A phenylalanine at the start of a β-strand marks the site considered here on the target, the GNAT domain of an N-acetyltransferase from Eubacteriales. A 66-residue minibinder lays its third strand alongside this target strand and covers the phenylalanine with its second helix. All structures and outcomes below are predicted by computation, and none has been measured.

Target sequence: MRAIRKDLSDFKSYEFRIITNKEELWNKVADFAQNCSWKAGKSLAQKILESKFEEWERVIVAIENENIAGFCSFTKKDSIEDMEYTPYIGYMFVSELYRGERLSEGLIRVAINYAKKIGFNEVYIVSGEIGLYEKYGFVKIDEKYHNGSMEQIFVKKF

Starting binder: SEITRTDAALSPAAARFGRDFMADVRRAHPGVRLRAYLDDPNDPDSFWVEVTVDGVTTTYLYFRAQ

Co-folded model of the target and the binder:
């Protein structure tokens, strides 16, 4: 279903969609992730093109005026695979053109609402970012050395 | 689904914009379900709307342009 656009005014909007490989946007997000400024986007693009997603796993996309502005994944596992935590919000990316526009907050909000709808009581994030996820109510619960750096594991329970 | 009350925390401009937006959506999609959420109590000009048509939900963030 296409997003409903509002007339030009003092207000702007961003649209957030949860997608699977059954939607036209699926391949467009893969192209975007492949070509974005963040090297890890290529890994997500490969996963999308190979359709290596379980039935409940998703990609979440932020959109402005038909343009992809950012994305994240909602999956069983993240980059550190031998941990018991699940599910994960991963591959969080917001385009440089849209930084400071609250898109990561929107992606997280949509992911959490999805998690609630399908029966999860918590979500996890693996990140080296300091301060970002804490302001969205995540709490650091673990650290793991992975691929030459210390990663933090965050949780938000609900 | 229920419409979440957000009116007490929004500016008059944001509240009017939200009402007009939701009215436009209902006119275009009579069976739509709408939920609005307060975004940030310190920003009376931003709010979230969930639009559900035929079981498909799209989420919007509306905010005042700078």

Each mutant is built on and compared with the parent, the best design up to that point.

Asp39Asn alters a binder loop residue that forms a salt bridge with target Arg102 but lies near the like charge of target Glu105. The mutant ranks about level with the parent and is not kept. Asn39 makes little contact with either residue, so the loss of an attraction may offset the relief of a repulsion.

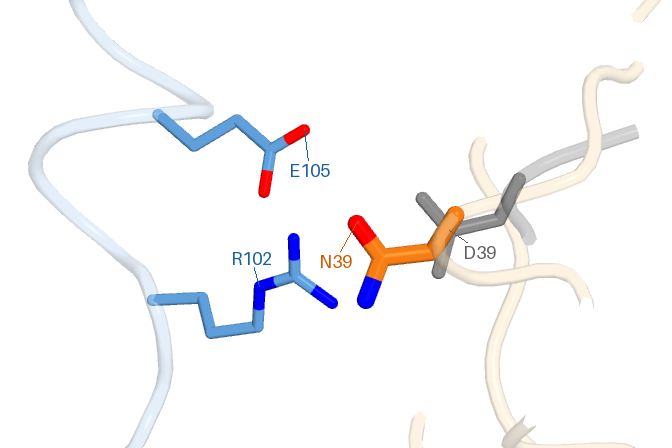
Asp39Asn, with the old side chain in gray, the new one in orange, and target Arg102 and Glu105 in blue. Dashes in these pictures mark polar contacts in a single prediction; the text counts only contacts that most of the models share.

Ala14Thr+Leu61Asp changes a second-helix alanine resting on target Phe11 and a third-strand leucine whose backbone pairs with target Tyr14. The pair is computed to be unfavorable. No reliable bound arrangement emerges, so contacts cannot apportion the loss.

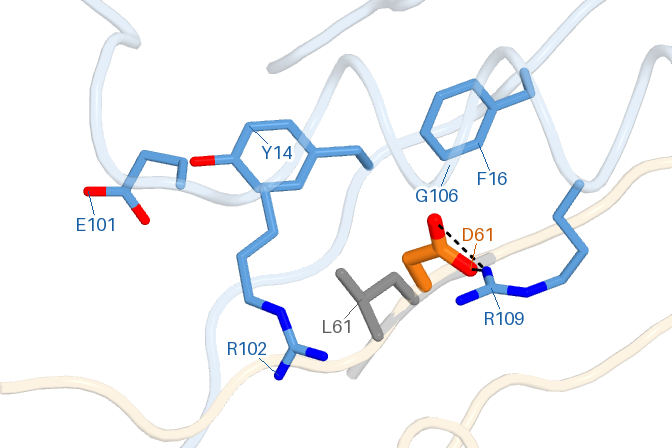
Leu61Asp with target Tyr14, Phe16 and Arg109.

Asp24Trp+Leu61Asp combines the same strand swap with one at a second-helix position that has no steady target contact. It ranks lower, again without a dependable placement. Suspicion falls on the shared Leu61Asp, although neither mutant isolates it.

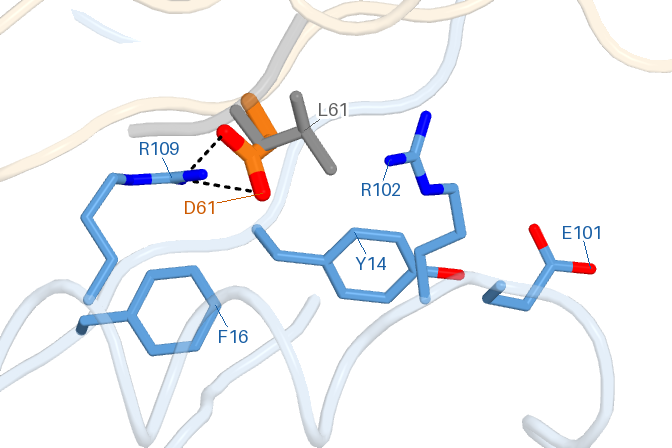
Leu61Asp with target Tyr14, Phe16, Glu101 and Arg102.

Phe63Lys replaces a third-strand ring lying against target Lys12 and Tyr14, at a position whose backbone bonds to that lysine. It comes out far ahead in the prediction and becomes the parent. Lys63 keeps the backbone bond and the Tyr14 contact and also reaches target Glu101. Lysine probably suits this spot because its hydrocarbon stem can lie on the tyrosine while its positive tip approaches the acid. Elsewhere, binder Asp43 gains a salt bridge to target Arg102, and binder Glu50 loses its hydrogen bond to target Asn113.

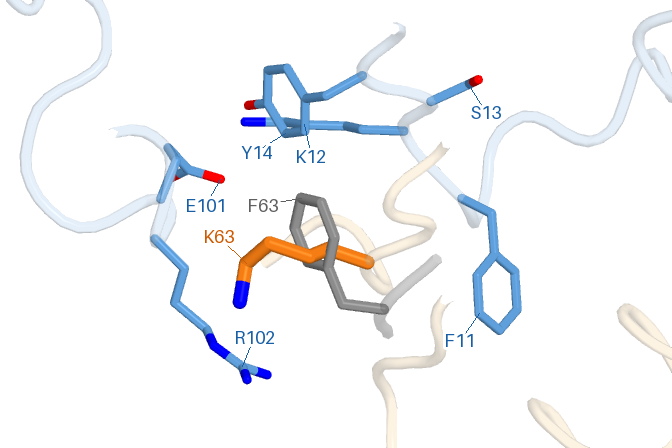
Phe63Lys with target Lys12, Tyr14 and Glu101.

Lys63His+Ala65Pro changes that new lysine and a loop alanine that touches target Lys12 and makes a backbone hydrogen bond with target Asp10. The combination is expected to hurt. His63 still meets target Tyr14 and hydrogen-bonds to Glu101, but the Asp10 bond disappears, consistent with proline having no amide hydrogen. Binder Trp48 also leaves target Phe16. Either the shorter strand pairing or the reduced positive charge could be responsible.

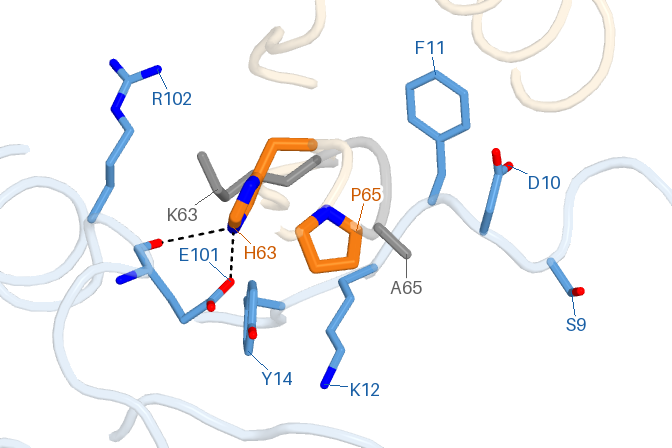
Lys63His+Ala65Pro with target Asp10, Lys12, Tyr14 and Glu101.

Phe17Tyr+Trp48Gln alters two binder aromatics: Phe17 in the second helix covers target Leu8 and Phe11, and Trp48 in the second strand spans target Phe16, Glu105, Gly106 and Arg109. The mutant ranks far lower and cannot be placed with confidence. Loss of the broad indole surface is a plausible cause, though the added hydroxyl at position 17 may contribute.

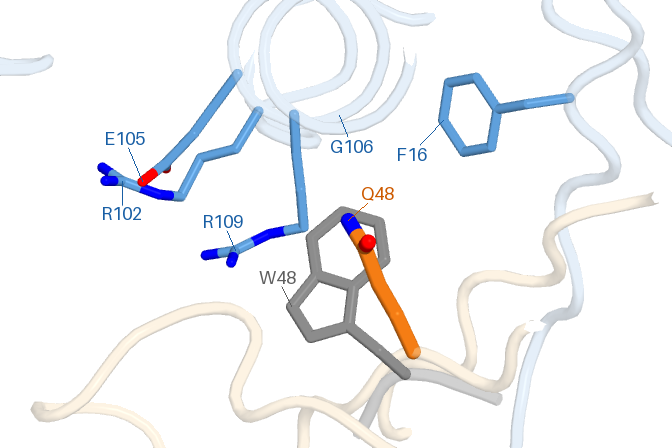
Trp48Gln with target Phe16, Gly106 and Arg109.

Asp39Tyr+Tyr60Thr replaces the loop aspartate, now salt-bridged to target Arg102 and Arg109, and a third-strand tyrosine lying on target Glu15. It comes out behind in the prediction. Both new side chains only graze the target. Binder Asp40 takes over the Arg102 bridge from Asp43, and binder Glu50 regains its bond to target Asn113, apparently too little to make up for the lost contacts.

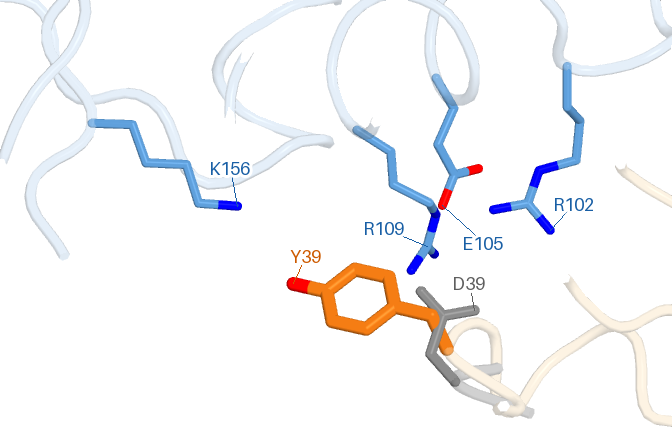
Asp39Tyr with target Arg102, Glu105 and Arg109.

Leu61Asp alone puts a charge where leucine meets target Tyr14 through both backbone and side chain. The swap is computed to be strongly unfavorable. Asp61 retains the backbone bond, touches target Phe16 and forms a salt bridge with target Arg109, but binder Tyr37 loses its hold on that arginine and binder Asp43 its bridge to target Arg102. The new ion pair probably cannot repay the cost of placing a carboxylate among aromatic rings.

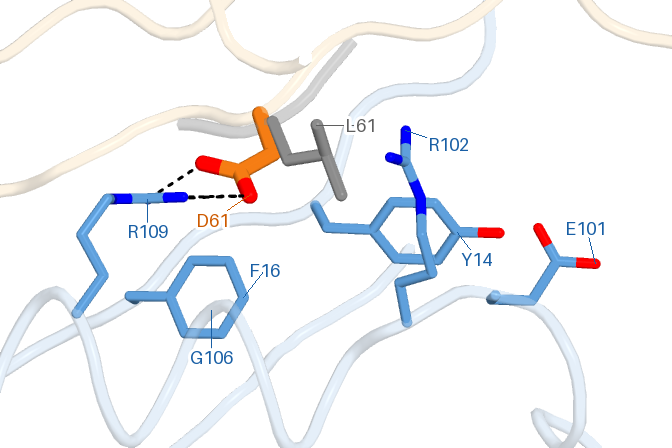
Leu61Asp with target Tyr14, Phe16, Arg102 and Arg109.

Arg64Lys shortens a third-strand side chain that leans on target Phe11. The ranking hardly moves, and the parent stays. Lys64 keeps the same contact and charge, which likely explains the tie.

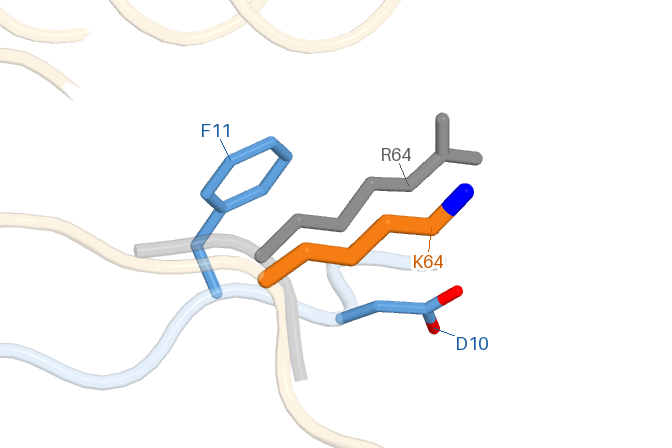
Arg64Lys with target Asp10 and Phe11.

Asp45Met changes a loop residue that only brushes target Phe11. It is expected to hurt. Methionine does settle against the ring, but the bridge from binder Asp43 to target Arg102 is lost, perhaps because the loop shifts.

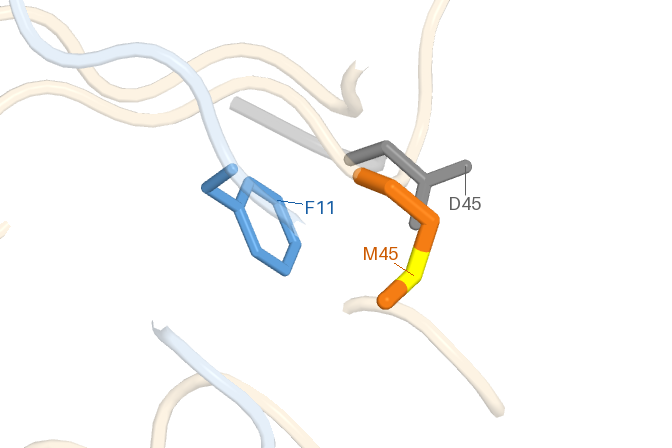
Asp45Met with target Phe11.

Asp39Asn+Tyr62Phe neutralizes the aspartate lying among target Arg102, Glu105 and Arg109, and removes the hydroxyl from a third-strand tyrosine that contacts and hydrogen-bonds to target Ser13. This mutant ranks far higher, and both swaps are carried forward. Asn39 makes a backbone hydrogen bond to target Arg109, Phe62 stays on Ser13, and binder Lys63 now engages target Glu101 through a salt bridge and a bond to its backbone. These gains may outweigh the lost links from binder Tyr37 and Asp43 to the two arginines. Asp39Asn was neutral in an earlier parent, but Tyr62Phe is not tested alone, so the credit belongs to the pair.

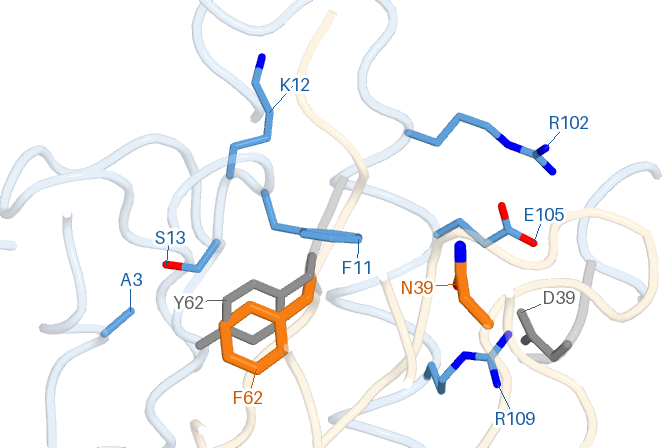
Asp39Asn+Tyr62Phe with target Ser13, Arg102, Glu105 and Arg109.

Phe17Gly removes the helix side chain covering target Leu8 and Phe11. The result ranks lower. Glycine scarcely reaches the target, while binder Asp20 meets target Arg5 and comes near the like charge of target Asp7. Lost hydrophobic cover and a less stable helix are both reasonable explanations.

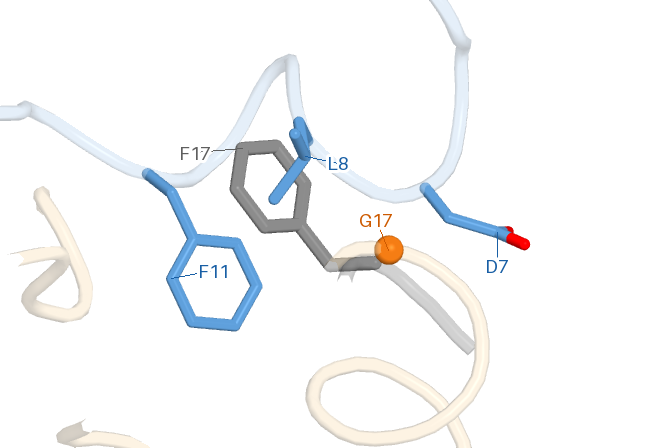
Phe17Gly with target Asp7, Leu8 and Phe11.

Leu61Lys+Ala65Arg puts positive charges in place of the leucine on target Tyr14 and the alanine beside target Asp10 and Phe11. The prediction puts it behind. Both backbone bonds survive, and Arg65 adds contact with target Lys12. Lys61 bonds to the backbone of target Glu101 while binder Lys63 loses both polar links to that residue, which suggests that the two binder lysines compete.

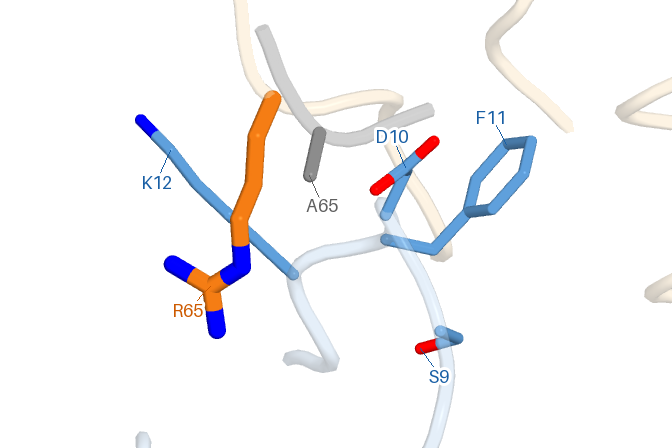
Ala65Arg with target Asp10, Phe11 and Lys12.

Asp24Trp replaces a helix aspartate that, in this parent, forms a salt bridge with target Arg5. It is computed to be roughly neutral and is not kept. Trp24 lies against target Met1 and Arg5, and binder Ala13 reaches target Phe11, so added packing seems to balance the lost ion pair.

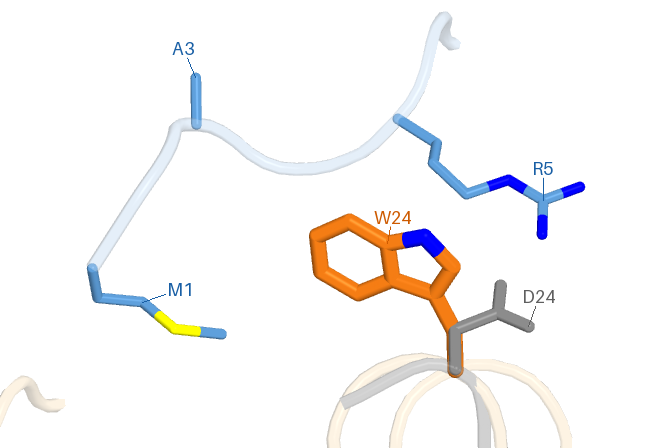
Asp24Trp with target Met1, Ala3 and Arg5.

Phe17Leu+Thr59Tyr changes the ring over target Leu8 and Phe11, along with a third-strand threonine that pairs with the backbone of target Phe16 and touches Val110. The pair is expected to help and becomes the parent. Leu17 preserves both hydrophobic contacts, and Tyr59 keeps those of threonine while extending to target Asn113. Binder Ala13 and Asp45 also close onto target Phe11, and binder Leu61 onto target Phe16. Broader packing is the likely benefit, though the two swaps cannot be separated.

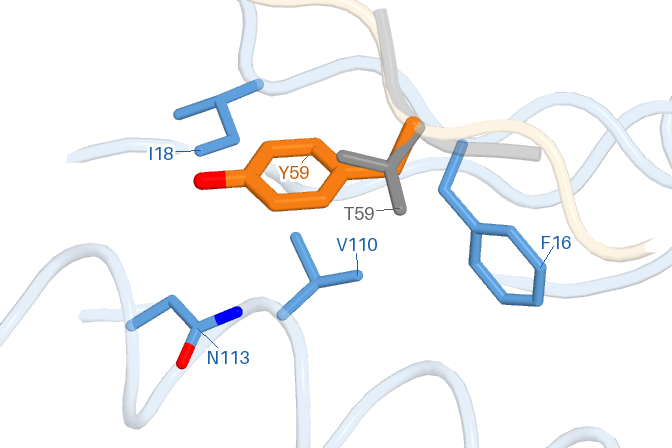
Thr59Tyr with target Phe16, Ile18, Val110 and Asn113.

Leu61Arg+Lys63Phe exchanges the leucine on target Tyr14 and Phe16 and the lysine bonded to target Glu101. The mutant is computed to be unfavorable. Arg61 bonds to the backbones of target Glu101 and Arg102, and Phe63 rests on target Lys12 and Tyr14, but the salt bridge is gone. Binder Tyr59 also moves from target Asn113 to Ile18. A positive charge at position 61 appears to be no substitute for one at 63.

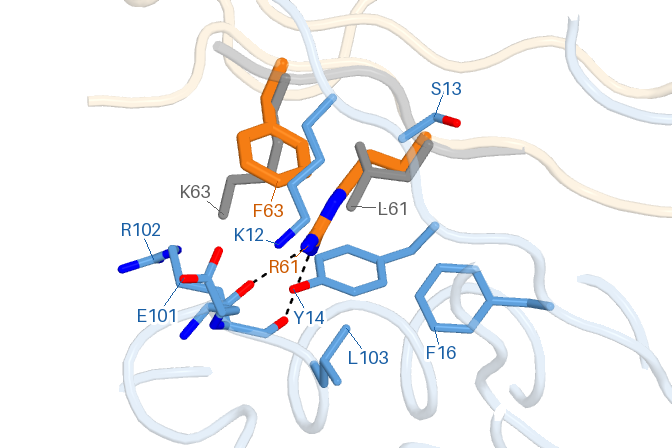
Leu61Arg+Lys63Phe with target Tyr14, Phe16, Glu101 and Arg102.

Asn39Glu+Trp48Asp puts acids in place of the asparagine bonded to target Arg109 and the tryptophan spanning target Phe16, Gly106, Arg109 and Val110. It comes out far behind in the prediction. Glu39 touches target Arg109, Asp48 forms a salt bridge with it, and binder Asp40 bridges to target Arg102. These charge pairs probably cannot replace the wide nonpolar footprint of tryptophan, although Glu39 may share the blame.

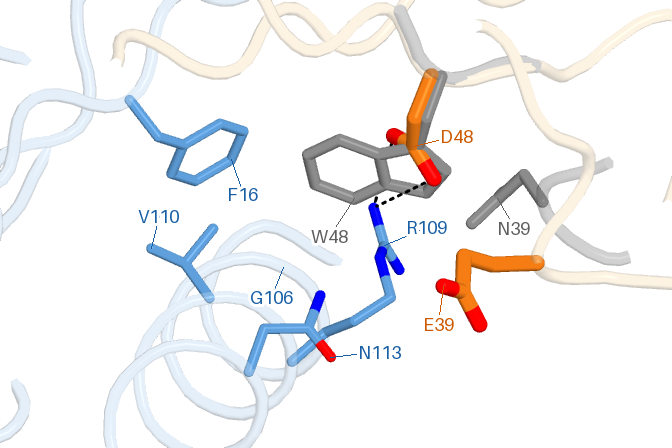
Asn39Glu+Trp48Asp with target Phe16, Gly106, Arg109 and Val110.

Asn39Trp enlarges the loop residue that makes a backbone hydrogen bond to target Arg109. It ranks lower. Trp39 keeps that bond and spreads over target Arg102, Glu105, Gly106 and Arg109, while binder Asp40 gains a bridge to Arg102 and binder Tyr59 leaves target Asn113. The contacts do not clearly explain the decline.

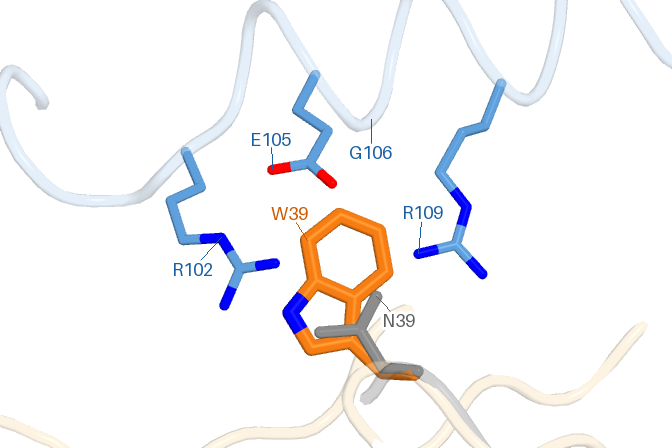
Asn39Trp with target Arg102, Glu105, Gly106 and Arg109.

Arg64Lys is repeated in the current parent, where the arginine still leans on target Phe11. The prediction is essentially unchanged, and arginine stays. Lys64 now only skims target Asp10 and Phe11, suggesting that close packing by this side chain matters little.

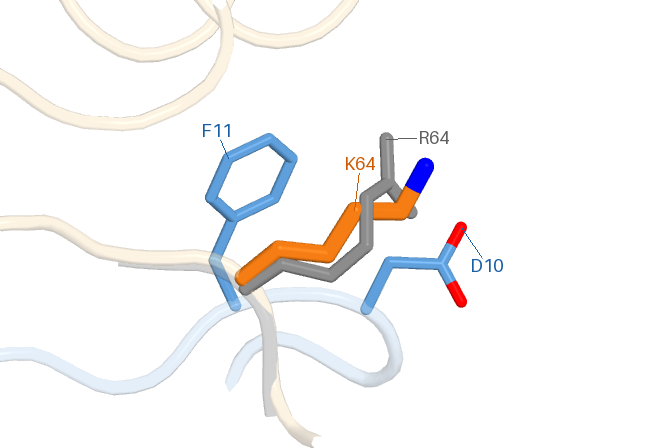
Arg64Lys beside target Asp10 and Phe11.

The best design overall is Phe17Leu+Asp39Asn+Thr59Tyr+Tyr62Phe+Phe63Lys, which ranks far higher than the start and has a confidently predicted interface.

Final binder: SEITRTDAALSPAAARLGRDFMADVRRAHPGVRLRAYLNDPNDPDSFWVEVTVDGVTTYYLFKRAQ

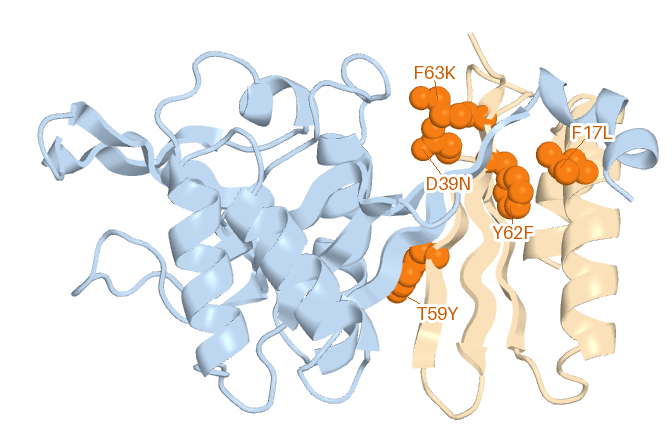
The whole final complex, with the target in pale blue, the binder in pale orange and the side chains that differ from the start as orange spheres.

The predictions favor a binder that extends the target's sheet, with backbone hydrogen bonds from binder positions 59, 61, 63 and 65 to target Phe16, Tyr14, Lys12 and Asp10, respectively. The clearest side-chain preferences are lysine at 63, lying on target Tyr14 and reaching Glu101, and nonpolar leucine at 61, against target Tyr14 and Phe16. They also favor a sizable hydrophobic residue at 17 over target Leu8 and Phe11. On the evidence of paired swaps, they favor tryptophan at 48 between the target's strand and helix, tyrosine at 59 along that helix, and asparagine at 39 together with phenylalanine at 62.

The predictions argue against charge at 61, glycine at 17, methionine at 45 and bulky aromatics at 39. Small polar residues at 48 and proline at 65, each seen only in combination, also look best avoided. An added salt bridge or a larger contact does not by itself improve predicted binding, particularly when it displaces an existing interaction.